The target was an SRPBCC family protein from Bacteroidota.

Target sequence: MEINSEIIKPPYPVSIIMNYLSDINSLSRLIESHREEIDDNDLSSNINNINIEGNQITLDTDQGSIYVSLIDTASNKVTYKLNINNMKNLNEIIILFNSDPIANTLWLTINIDIPYVMGLMLKPKIKEFMNEINTRLSQSIE

Starting binder: MSLLRFLKRKIARFLYMLRYIEAKYDELEIIDYMYKKNGESKKKGKKLFRKFERRFRRFFRRI

Computed backbone of the complex, before any changes:
């Protein structure tokens, strides 16, 4: 199942965010510069730690580890794979960050291999999640 | 809210939703099988799906 976000126009060149997404070392530096904000003031958060090694970000949660891998970079499309430990069926999600540098637009795509009925139920919530991320990215990268 | 804190919160909520669906995967897979059939099986599958979907929406409205 493929789900696309709305297309938005950030107030800055989309190449800025695409460069961050395409270079995991740049993401590592961004995370380290905001490390104190990872300190959990929200006790409902299940993500306790964020670490980067190679092309892989590890999110440590109360329910197990989540592995976020940069698997492909193209000039206007960056592809991440999410592998979720302790899930038998929903253990892999593909996330694409898409841009158009001429129009200065940004949108997300999520690919999930799930049964049709689950797709009907989940699609609105997944689209809401992507639109919230895309909207936040279009405000600032800070 | 900083981008990093925002993403942390949204990813956590998204994962919570996925873990809920994973816990109900076998039930939903049976509903999906019935929904793909024809006649009475499809009607029963749609009824079960609507019942599950209503419960799912209520649960994730509050979260």
């Amino acid at each position: 199942m493929e789900i696309n976000s709305e297309i938005i126009k950030p107030p800055y060149p989309v190449s800025i965010i695409m460069n961050y997404l395409s270079d995991i070392n740049s993401l590592s530096r961004l995370i380290e510069s905001h490390r104190e904000e990872i300190d959990d003031n929200d006790l409902s958060s299940n993500i306790n730690n964020i670490n980067i090694e190679g092309n892989q970000i590890t999110l440590d949660t109360d329910q197990g580890s989540i592995y976020v891998s940069l698997i492909d970079t193209a000039s206007n499309k960056v592809t991440y794979k999410l592998n979720i430990n302790n899930m038998k069926n929903l253990n892999e999600i593909i996330i694409l960050f898409n841009s158009d540098p001429i129009a200065n637009t940004l949108w997300l795509t999520i690919n999930i291999d799930i049964p049709y009925v689950m797709g009907l139920m989940l699609k609105p919530k997944i689209k809401e999640f992507m639109n919230e991320i895309n909207t936040r990215l279009s405000q600032s990268i800070e | 809210m900083s981008l990093l804190r925002f993403l942390k919160r949204k990813i956590a909520r998204f994962l919570y939703m996925l873990r809920y669906i994973e816990a109900k995967y076998d039930e939903l897979e049976i509903i999906d099988y019935m929904y793909k059939k024809n006649g009475e099986s499809k009607k029963k599958g749609k009824k079960l799906f609507r019942k599950f979907e209503r419960r799912f929406r209520r649960f994730f409205r509050r979260i």

All structures and binding outcomes here were predicted by computation, and none was measured in an assay.

## Candidate 1: positions 1 and 19

Swapping methionine 1 to glutamate and arginine 19 to isoleucine lowered predicted affinity. The binder's Glu1 kept the backbone hydrogen bond to target Arg136, and its Ile19 lay against target Gln63 and Met87 as the arginine had. These contacts did not explain the drop, and both swaps were discarded.

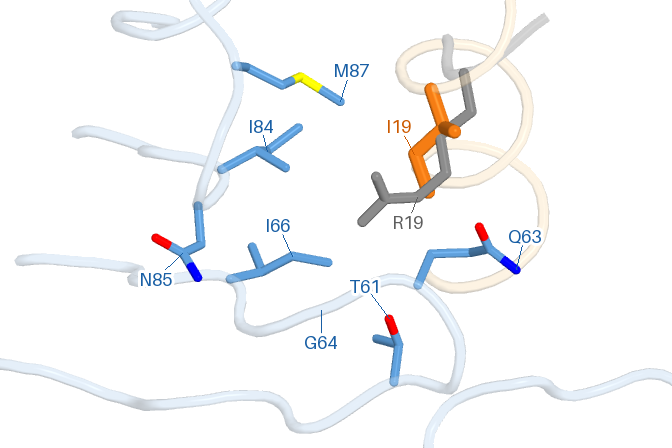
Arginine 19 to isoleucine near target Gln63 and Met87, with the old side chain gray, the new one orange and target residues blue. Only one of the repeated predictions is pictured each time, with dashes for its possible hydrogen bonds; a bond that most other predictions lack is treated as absent in the text.

## Candidate 2: positions 28 and 29

With leucine 28 changed to glycine and glutamate 29 to leucine, computed binding went down. The binder's Leu28 had rested on target Met118 and Met121, while Glu29 only grazed Met118. Neither replacement held a contact. Glycine probably left the greasy methionines uncovered, and it also tends to loosen a helix.

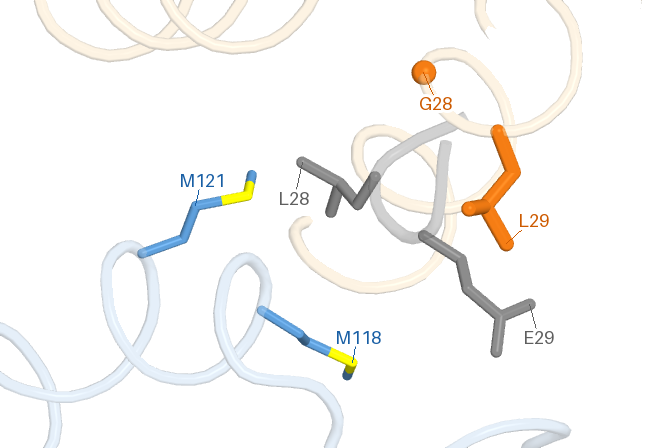
Leucine 28 to glycine and glutamate 29 to leucine, beside target Met118 and Met121.

## Candidate 3: positions 8 and 56

Lysine 8 to glutamate, together with phenylalanine 56 to valine, was predicted to bind far worse. The binder's Lys8 had donated hydrogen bonds to the backbone of target Ile38 and Ile47, which glutamate could not do. Its Phe56 had spanned target Met121, Leu122 and Lys125, whereas the smaller valine reached only Met121. Either loss could have mattered.

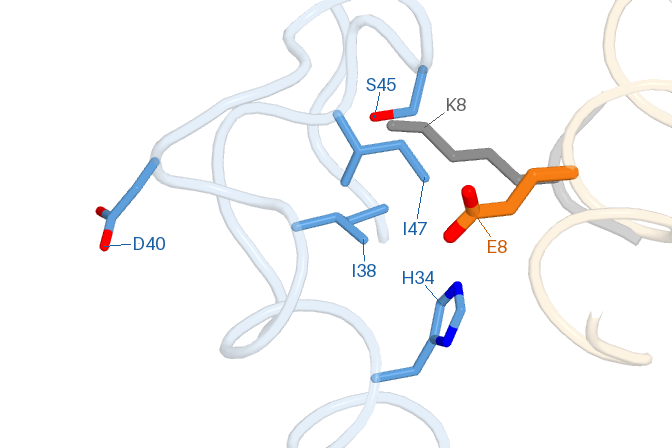
Lysine 8 to glutamate among target Ile38, Asp40, Ser45 and Ile47.

## Candidate 4: positions 14 and 21

Predicted affinity fell sharply for phenylalanine 14 to glutamate plus isoleucine 21 to aspartate. The binder's Phe14 had nestled against target Ile93, Ile126 and Phe129, and its Ile21 against target Leu90 and Leu122. The variant could not be placed reliably, so its contacts were unknown. Burying acids among such oily side chains was probably too costly.

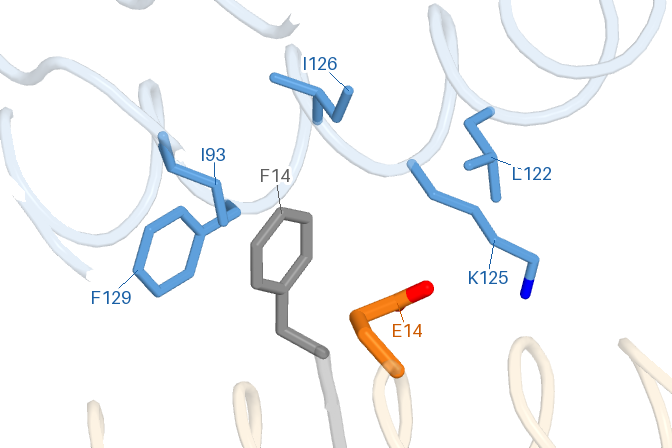
Phenylalanine 14 to glutamate, with target Ile93, Ile126 and Phe129.

## Candidate 5: positions 10 and 21

Changing lysine 10 to glutamine and isoleucine 21 to threonine made predicted binding much weaker. The binder's Lys10 had lain along target Phe129 and formed a salt bridge with Glu132; neutral glutamine only brushed them. Its Thr21 kept target Leu122 but traded Leu90 for Met121. Both the charge pair and a fully nonpolar side chain at 21 may have counted.

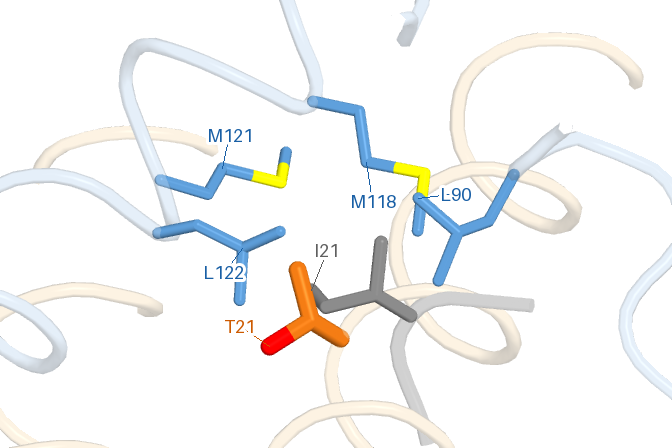
Isoleucine 21 to threonine near target Leu90, Met121 and Leu122.

## Candidate 6: positions 22 and 32

This candidate carried glutamate 22 to valine and aspartate 32 to glutamate, and was predicted to bind worse. The binder's Glu22 had hydrogen bonded to the backbone of target Lys88, Asn89 and Leu90, a loop well suited to holding a carboxylate. Valine merely touched target Met87. Since the binder's Glu32 preserved the bonds to the backbone of target Tyr116 and Val117, position 22 seemed the likelier cause.

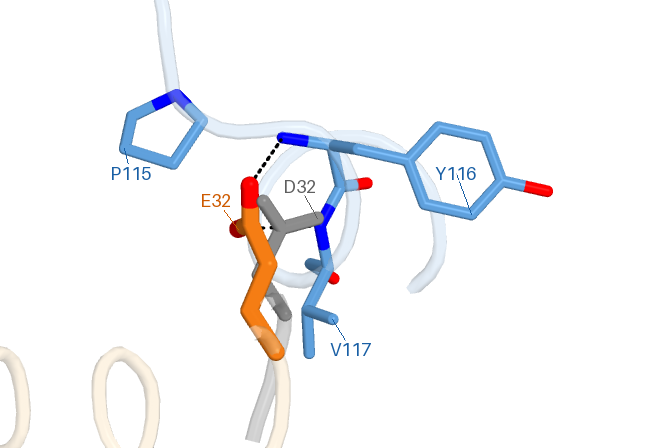
Aspartate 32 to glutamate beside target Pro115, Tyr116 and Val117.

## Candidate 7: positions 18 and 22

Computed binding dropped when leucine 18 went to tryptophan and glutamate 22 to leucine. The binder's Leu18 had made only glancing contacts, while tryptophan pressed against target Met87, Leu90, Ile112 and Leu122. However, its Leu22 gave up the hydrogen bonds to the target's Lys88 loop. The extra packing apparently did not compensate, though the bulky ring may have carried its own cost.

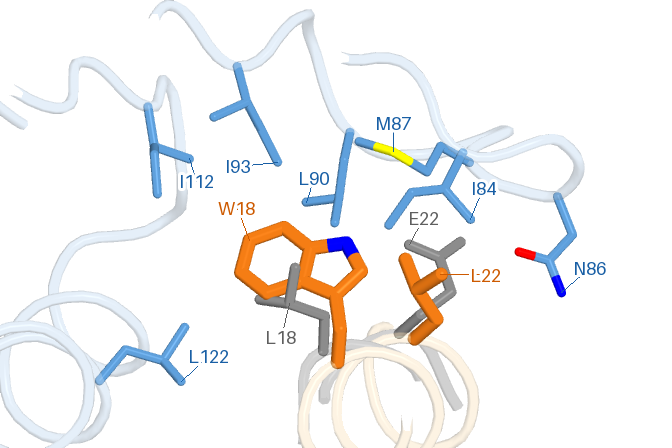
Leucine 18 to tryptophan and glutamate 22 to leucine, with target Met87, Leu90, Ile112 and Leu122.

## Candidate 8: positions 5 and 35

Arginine 5 to asparagine with tyrosine 35 to leucine left predicted affinity about the same. Binder position 5 skimmed target Glu37 before and after. Leucine lost the hold that the binder's Tyr35 had on target Tyr116 and Val117, perhaps offset by binder Leu18 settling against target Leu90 and Leu122. The starting binder remained the best design so far.

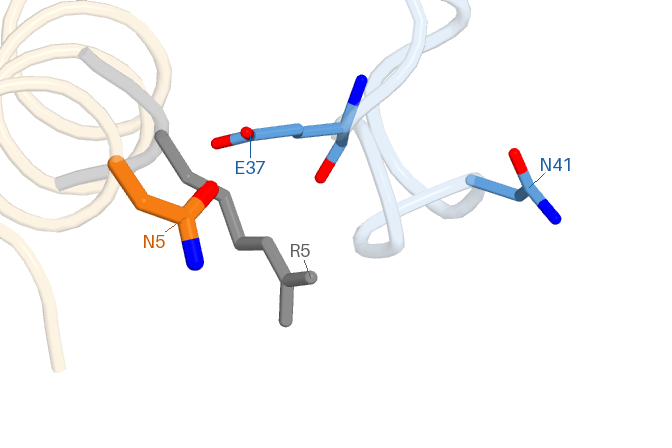
Arginine 5 to asparagine near target Glu37 and Asn41.

## Candidate 9: positions 36 and 60

With lysine 36 swapped to tyrosine and phenylalanine 60 to tryptophan, predicted affinity rose. The binder's Tyr36 packed against target Tyr116, and its Trp60 against target Lys125, where the old residues had hardly reached. Broad aromatic faces suit both a neighboring ring and a lysine's carbon chain, so either could have helped. Both swaps were carried forward in the new best design so far.

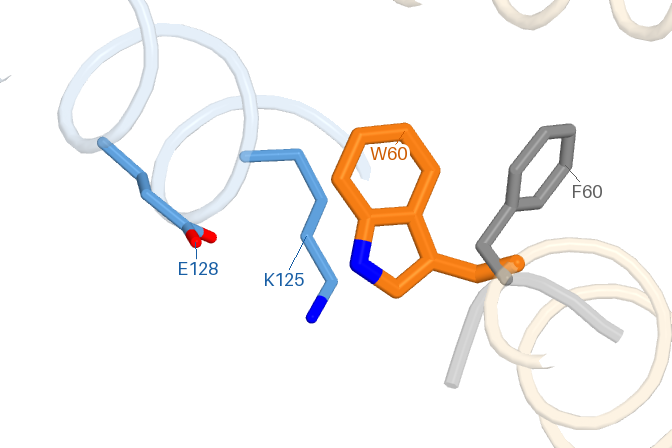
Phenylalanine 60 to tryptophan beside target Lys125 and Glu128.

## Candidate 10: positions 22 and 36

Computed binding held about level for glutamate 22 to aspartate and tyrosine 36 to histidine. The binder's Asp22 lost the bond to the side chain of target Asn89 but still reached the backbone of Lys88, Asn89 and Leu90. Its His36 stayed against target Tyr116. Keeping an acid and a ring appeared sufficient, but neither swap was adopted.

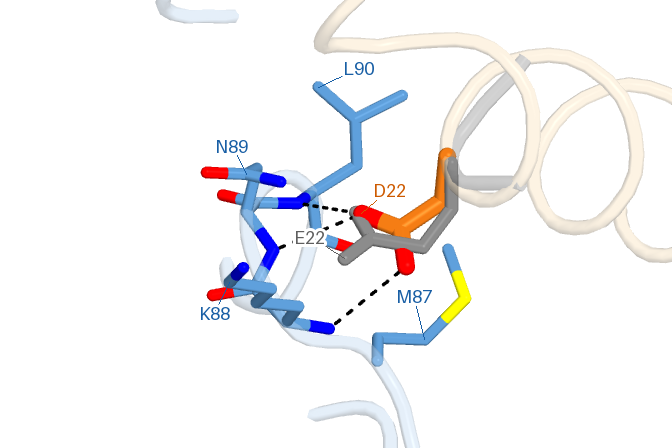
Glutamate 22 to aspartate at the target loop from Met87 to Leu90.

## Candidate 11: positions 8 and 12

Predicted binding was weaker after lysine 8 to tyrosine and alanine 12 to phenylalanine. The binder's Tyr8 exchanged backbone hydrogen bonds with target Ile38 and Ile47 for a bond to Ser45. Its Phe12 reached beyond target Ser45 to Thr61, Gln63 and Ile66. The added bulk may have displaced the helix, since binder Ile11 left target Ile47 and binder Phe14 left target Ile93.

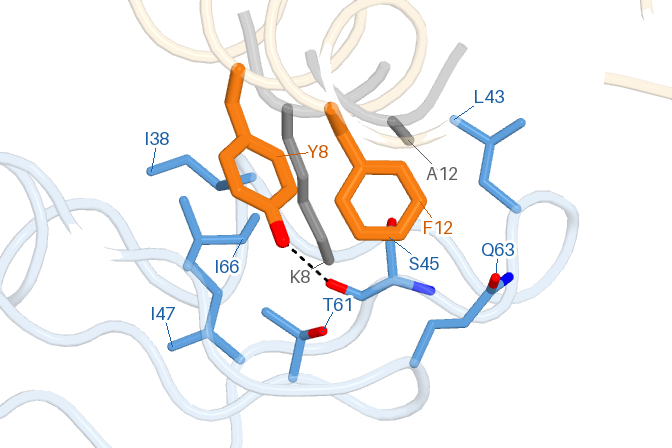
Lysine 8 to tyrosine and alanine 12 to phenylalanine, with target Ile38, Ser45, Ile47 and Ile66.

## Candidate 12: positions 29 and 32

Pairing glutamate 29 to arginine with aspartate 32 to asparagine sent computed binding far down. The binder's Asp32 had hydrogen bonded to the backbone of target Tyr116 and Val117, but Asn32 made no lasting contact. Its Arg29 only skimmed target Asn89, in place of Pro115 and Met118. Losing the anchor at 32 probably mattered, although the arginine may have helped dislodge it.

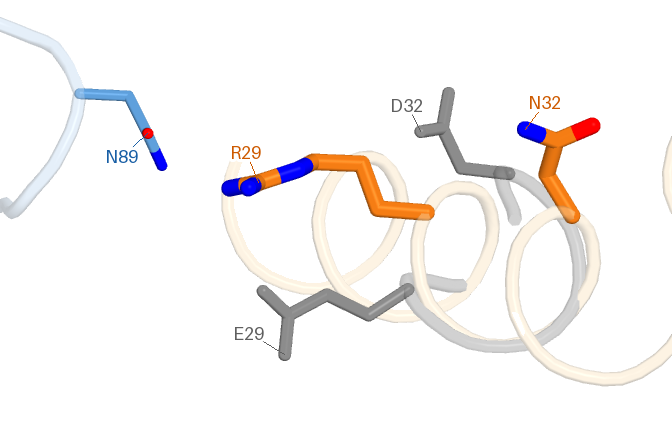
Glutamate 29 to arginine and aspartate 32 to asparagine near target Asn89, with the old binder laid onto the new pose.

## Candidate 13: positions 5 and 52

The candidate with arginine 5 to histidine and phenylalanine 52 to leucine was predicted to bind much worse. In the best design so far, binder Arg5 formed a salt bridge with target Asp40, which histidine lost. The binder's Leu52 scarcely reached target Met121, where the phenylalanine had packed. Both changes plausibly hurt, and their shares could not be separated.

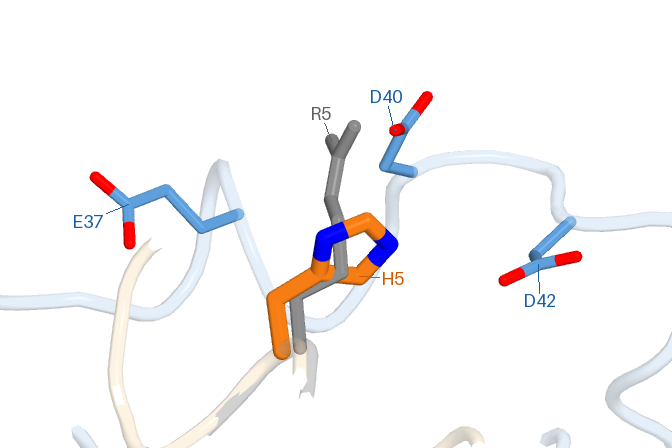
Arginine 5 to histidine near target Glu37, Asp40 and Asp42.

## Candidate 14: positions 22 and 35

Predicted affinity fell with glutamate 22 to aspartate and tyrosine 35 to valine. The binder's Asp22 held the target's loop backbone as in candidate 10, shifting suspicion to position 35. Its Val35 still touched target Val117, but neighboring Tyr36 lost target Tyr116. Valine's poor fit in helices might have contributed, given that leucine had been tolerated in candidate 8.

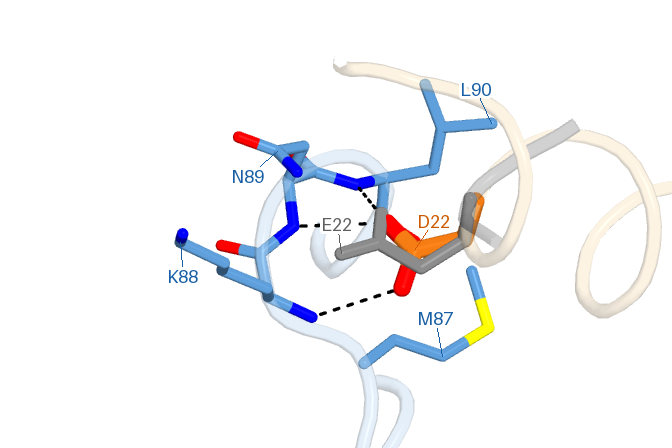
Glutamate 22 to aspartate with target Met87, Lys88, Asn89 and Leu90.

## Candidate 15: positions 8 and 35

Lysine 8 to tyrosine, this time with tyrosine 35 to methionine, weakened predicted binding. The binder's Met35 kept contact with target Val117, while its Tyr8 again lost the backbone bonds to target Ile38 and Ile47. As in candidate 11, binder Ile11 came away from target Ile47. The repetition suggested that tyrosine fitted position 8 poorly.

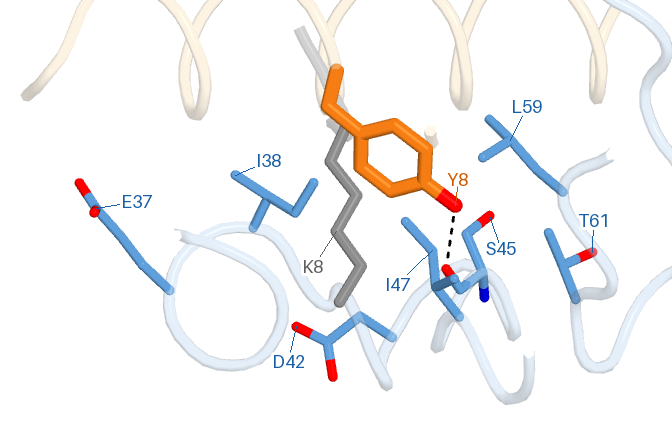
Lysine 8 to tyrosine among target Ile38, Ser45 and Ile47.

## Candidate 16: positions 9 and 11

Swapping arginine 9 to lysine and isoleucine 11 to valine made little difference to computed binding. The binder's Lys9 lost the arginine's salt bridge with target Asp42, while its Val11 kept target Ile47 and added Phe129. Either the bridge contributed little or the packing offset it. The swaps were not kept.

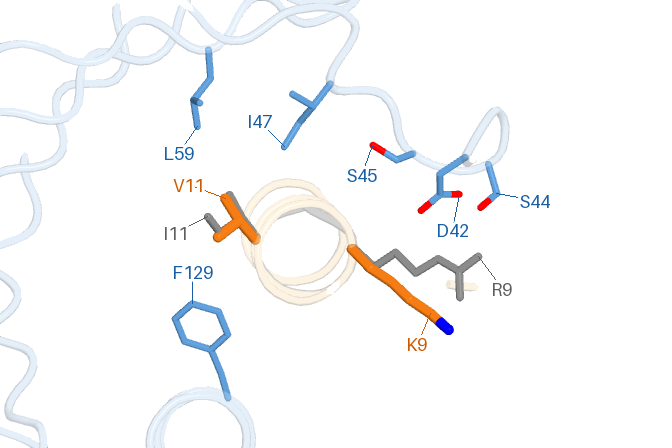
Arginine 9 to lysine and isoleucine 11 to valine, with target Asp42, Ile47 and Phe129.

## Candidate 17: positions 4 and 57

Leucine 4 to arginine and arginine 57 to glutamate together strengthened predicted binding. The binder's Leu4 had packed against target Ile31, His34 and Ile38. Arginine kept Ile31 and formed salt bridges with target Glu32 and Asp40, despite lying near the like-charged Arg35. On the binder's second helix, Glu57 paired with target Lys125, where arginine had made no stable contact. Better charge matching at either site could explain the gain, and both swaps joined the best design so far.

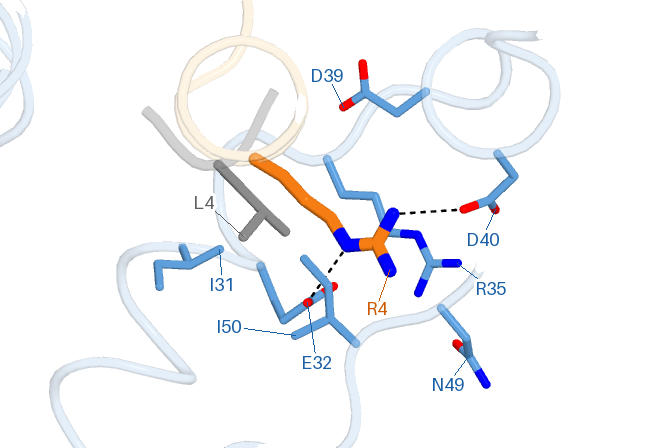
Leucine 4 to arginine among target Ile31, Glu32, Arg35 and Asp40.

## Candidate 18: positions 3 and 32

With leucine 3 changed to tyrosine and aspartate 32 to asparagine, predicted affinity declined. The binder's Tyr3 left target Ile31, but gained Leu137, Ser140 and Ile141 and hydrogen bonded to the backbone of Arg136 and Ser140. Its Asn32 kept the backbone bonds to target Tyr116 and Val117 this time. The contacts offered no clear explanation, though a neutral amide may accept those bonds more weakly than a carboxylate.

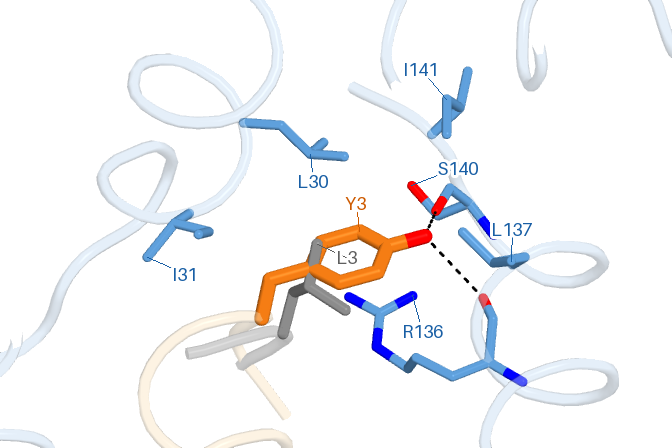
Leucine 3 to tyrosine near target Ile31, Arg136, Ser140 and Ile141.

## The resulting design

Candidate 17 was the best overall, combining leucine 4 to arginine, lysine 36 to tyrosine, arginine 57 to glutamate and phenylalanine 60 to tryptophan. It was predicted to bind far better than the starting binder, with a confidently modelled interface.

Final binder: MSLRRFLKRKIARFLYMLRYIEAKYDELEIIDYMYYKNGESKKKGKKLFRKFERRFERFWRRI

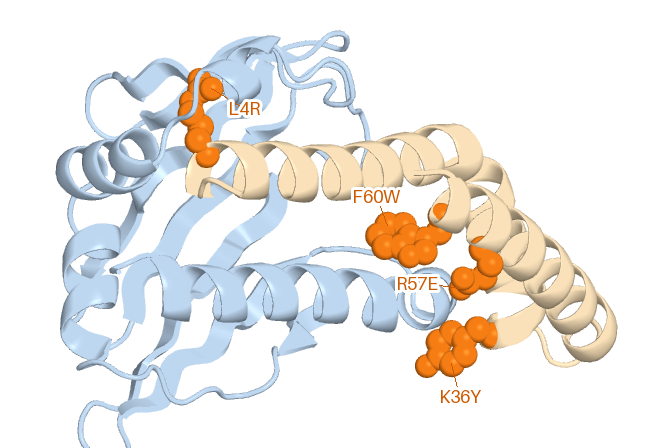
The whole final complex, with the target pale blue, the binder pale orange and side chains that differ from the start as orange spheres.

## What this target wants

Because swaps came in pairs, each preference was an inference. The predictions favored a hydrophobic face on the binder's first helix: Phe14 against target Ile93 and Phe129, Ile21 against target Leu90 and Leu122, and Leu28 against target Met118 and Met121. On the second helix, binder Phe52 and Phe56 also covered target Met121.

Around that face, the predictions favored acids facing the target's backbone, with glutamate or aspartate at binder position 22 for the Lys88 loop and aspartate at 32 for Tyr116 and Val117. Positive side chains suited binder positions 4, 5, 8 and 10, near the target's acidic stretch from Glu32 to Asp42 and its Glu132. At the edges, they favored a ring at binder position 36 for target Tyr116, and glutamate at 57 with tryptophan at 60 for target Lys125.

The changes to avoid, by these predictions, were making the hydrophobic face smaller or more polar, removing the acids at binder positions 22 and 32, and putting glutamate or tyrosine at 8. Larger rings at binder positions 3, 12 and 18 added contacts, yet each belonged to a candidate predicted to bind worse.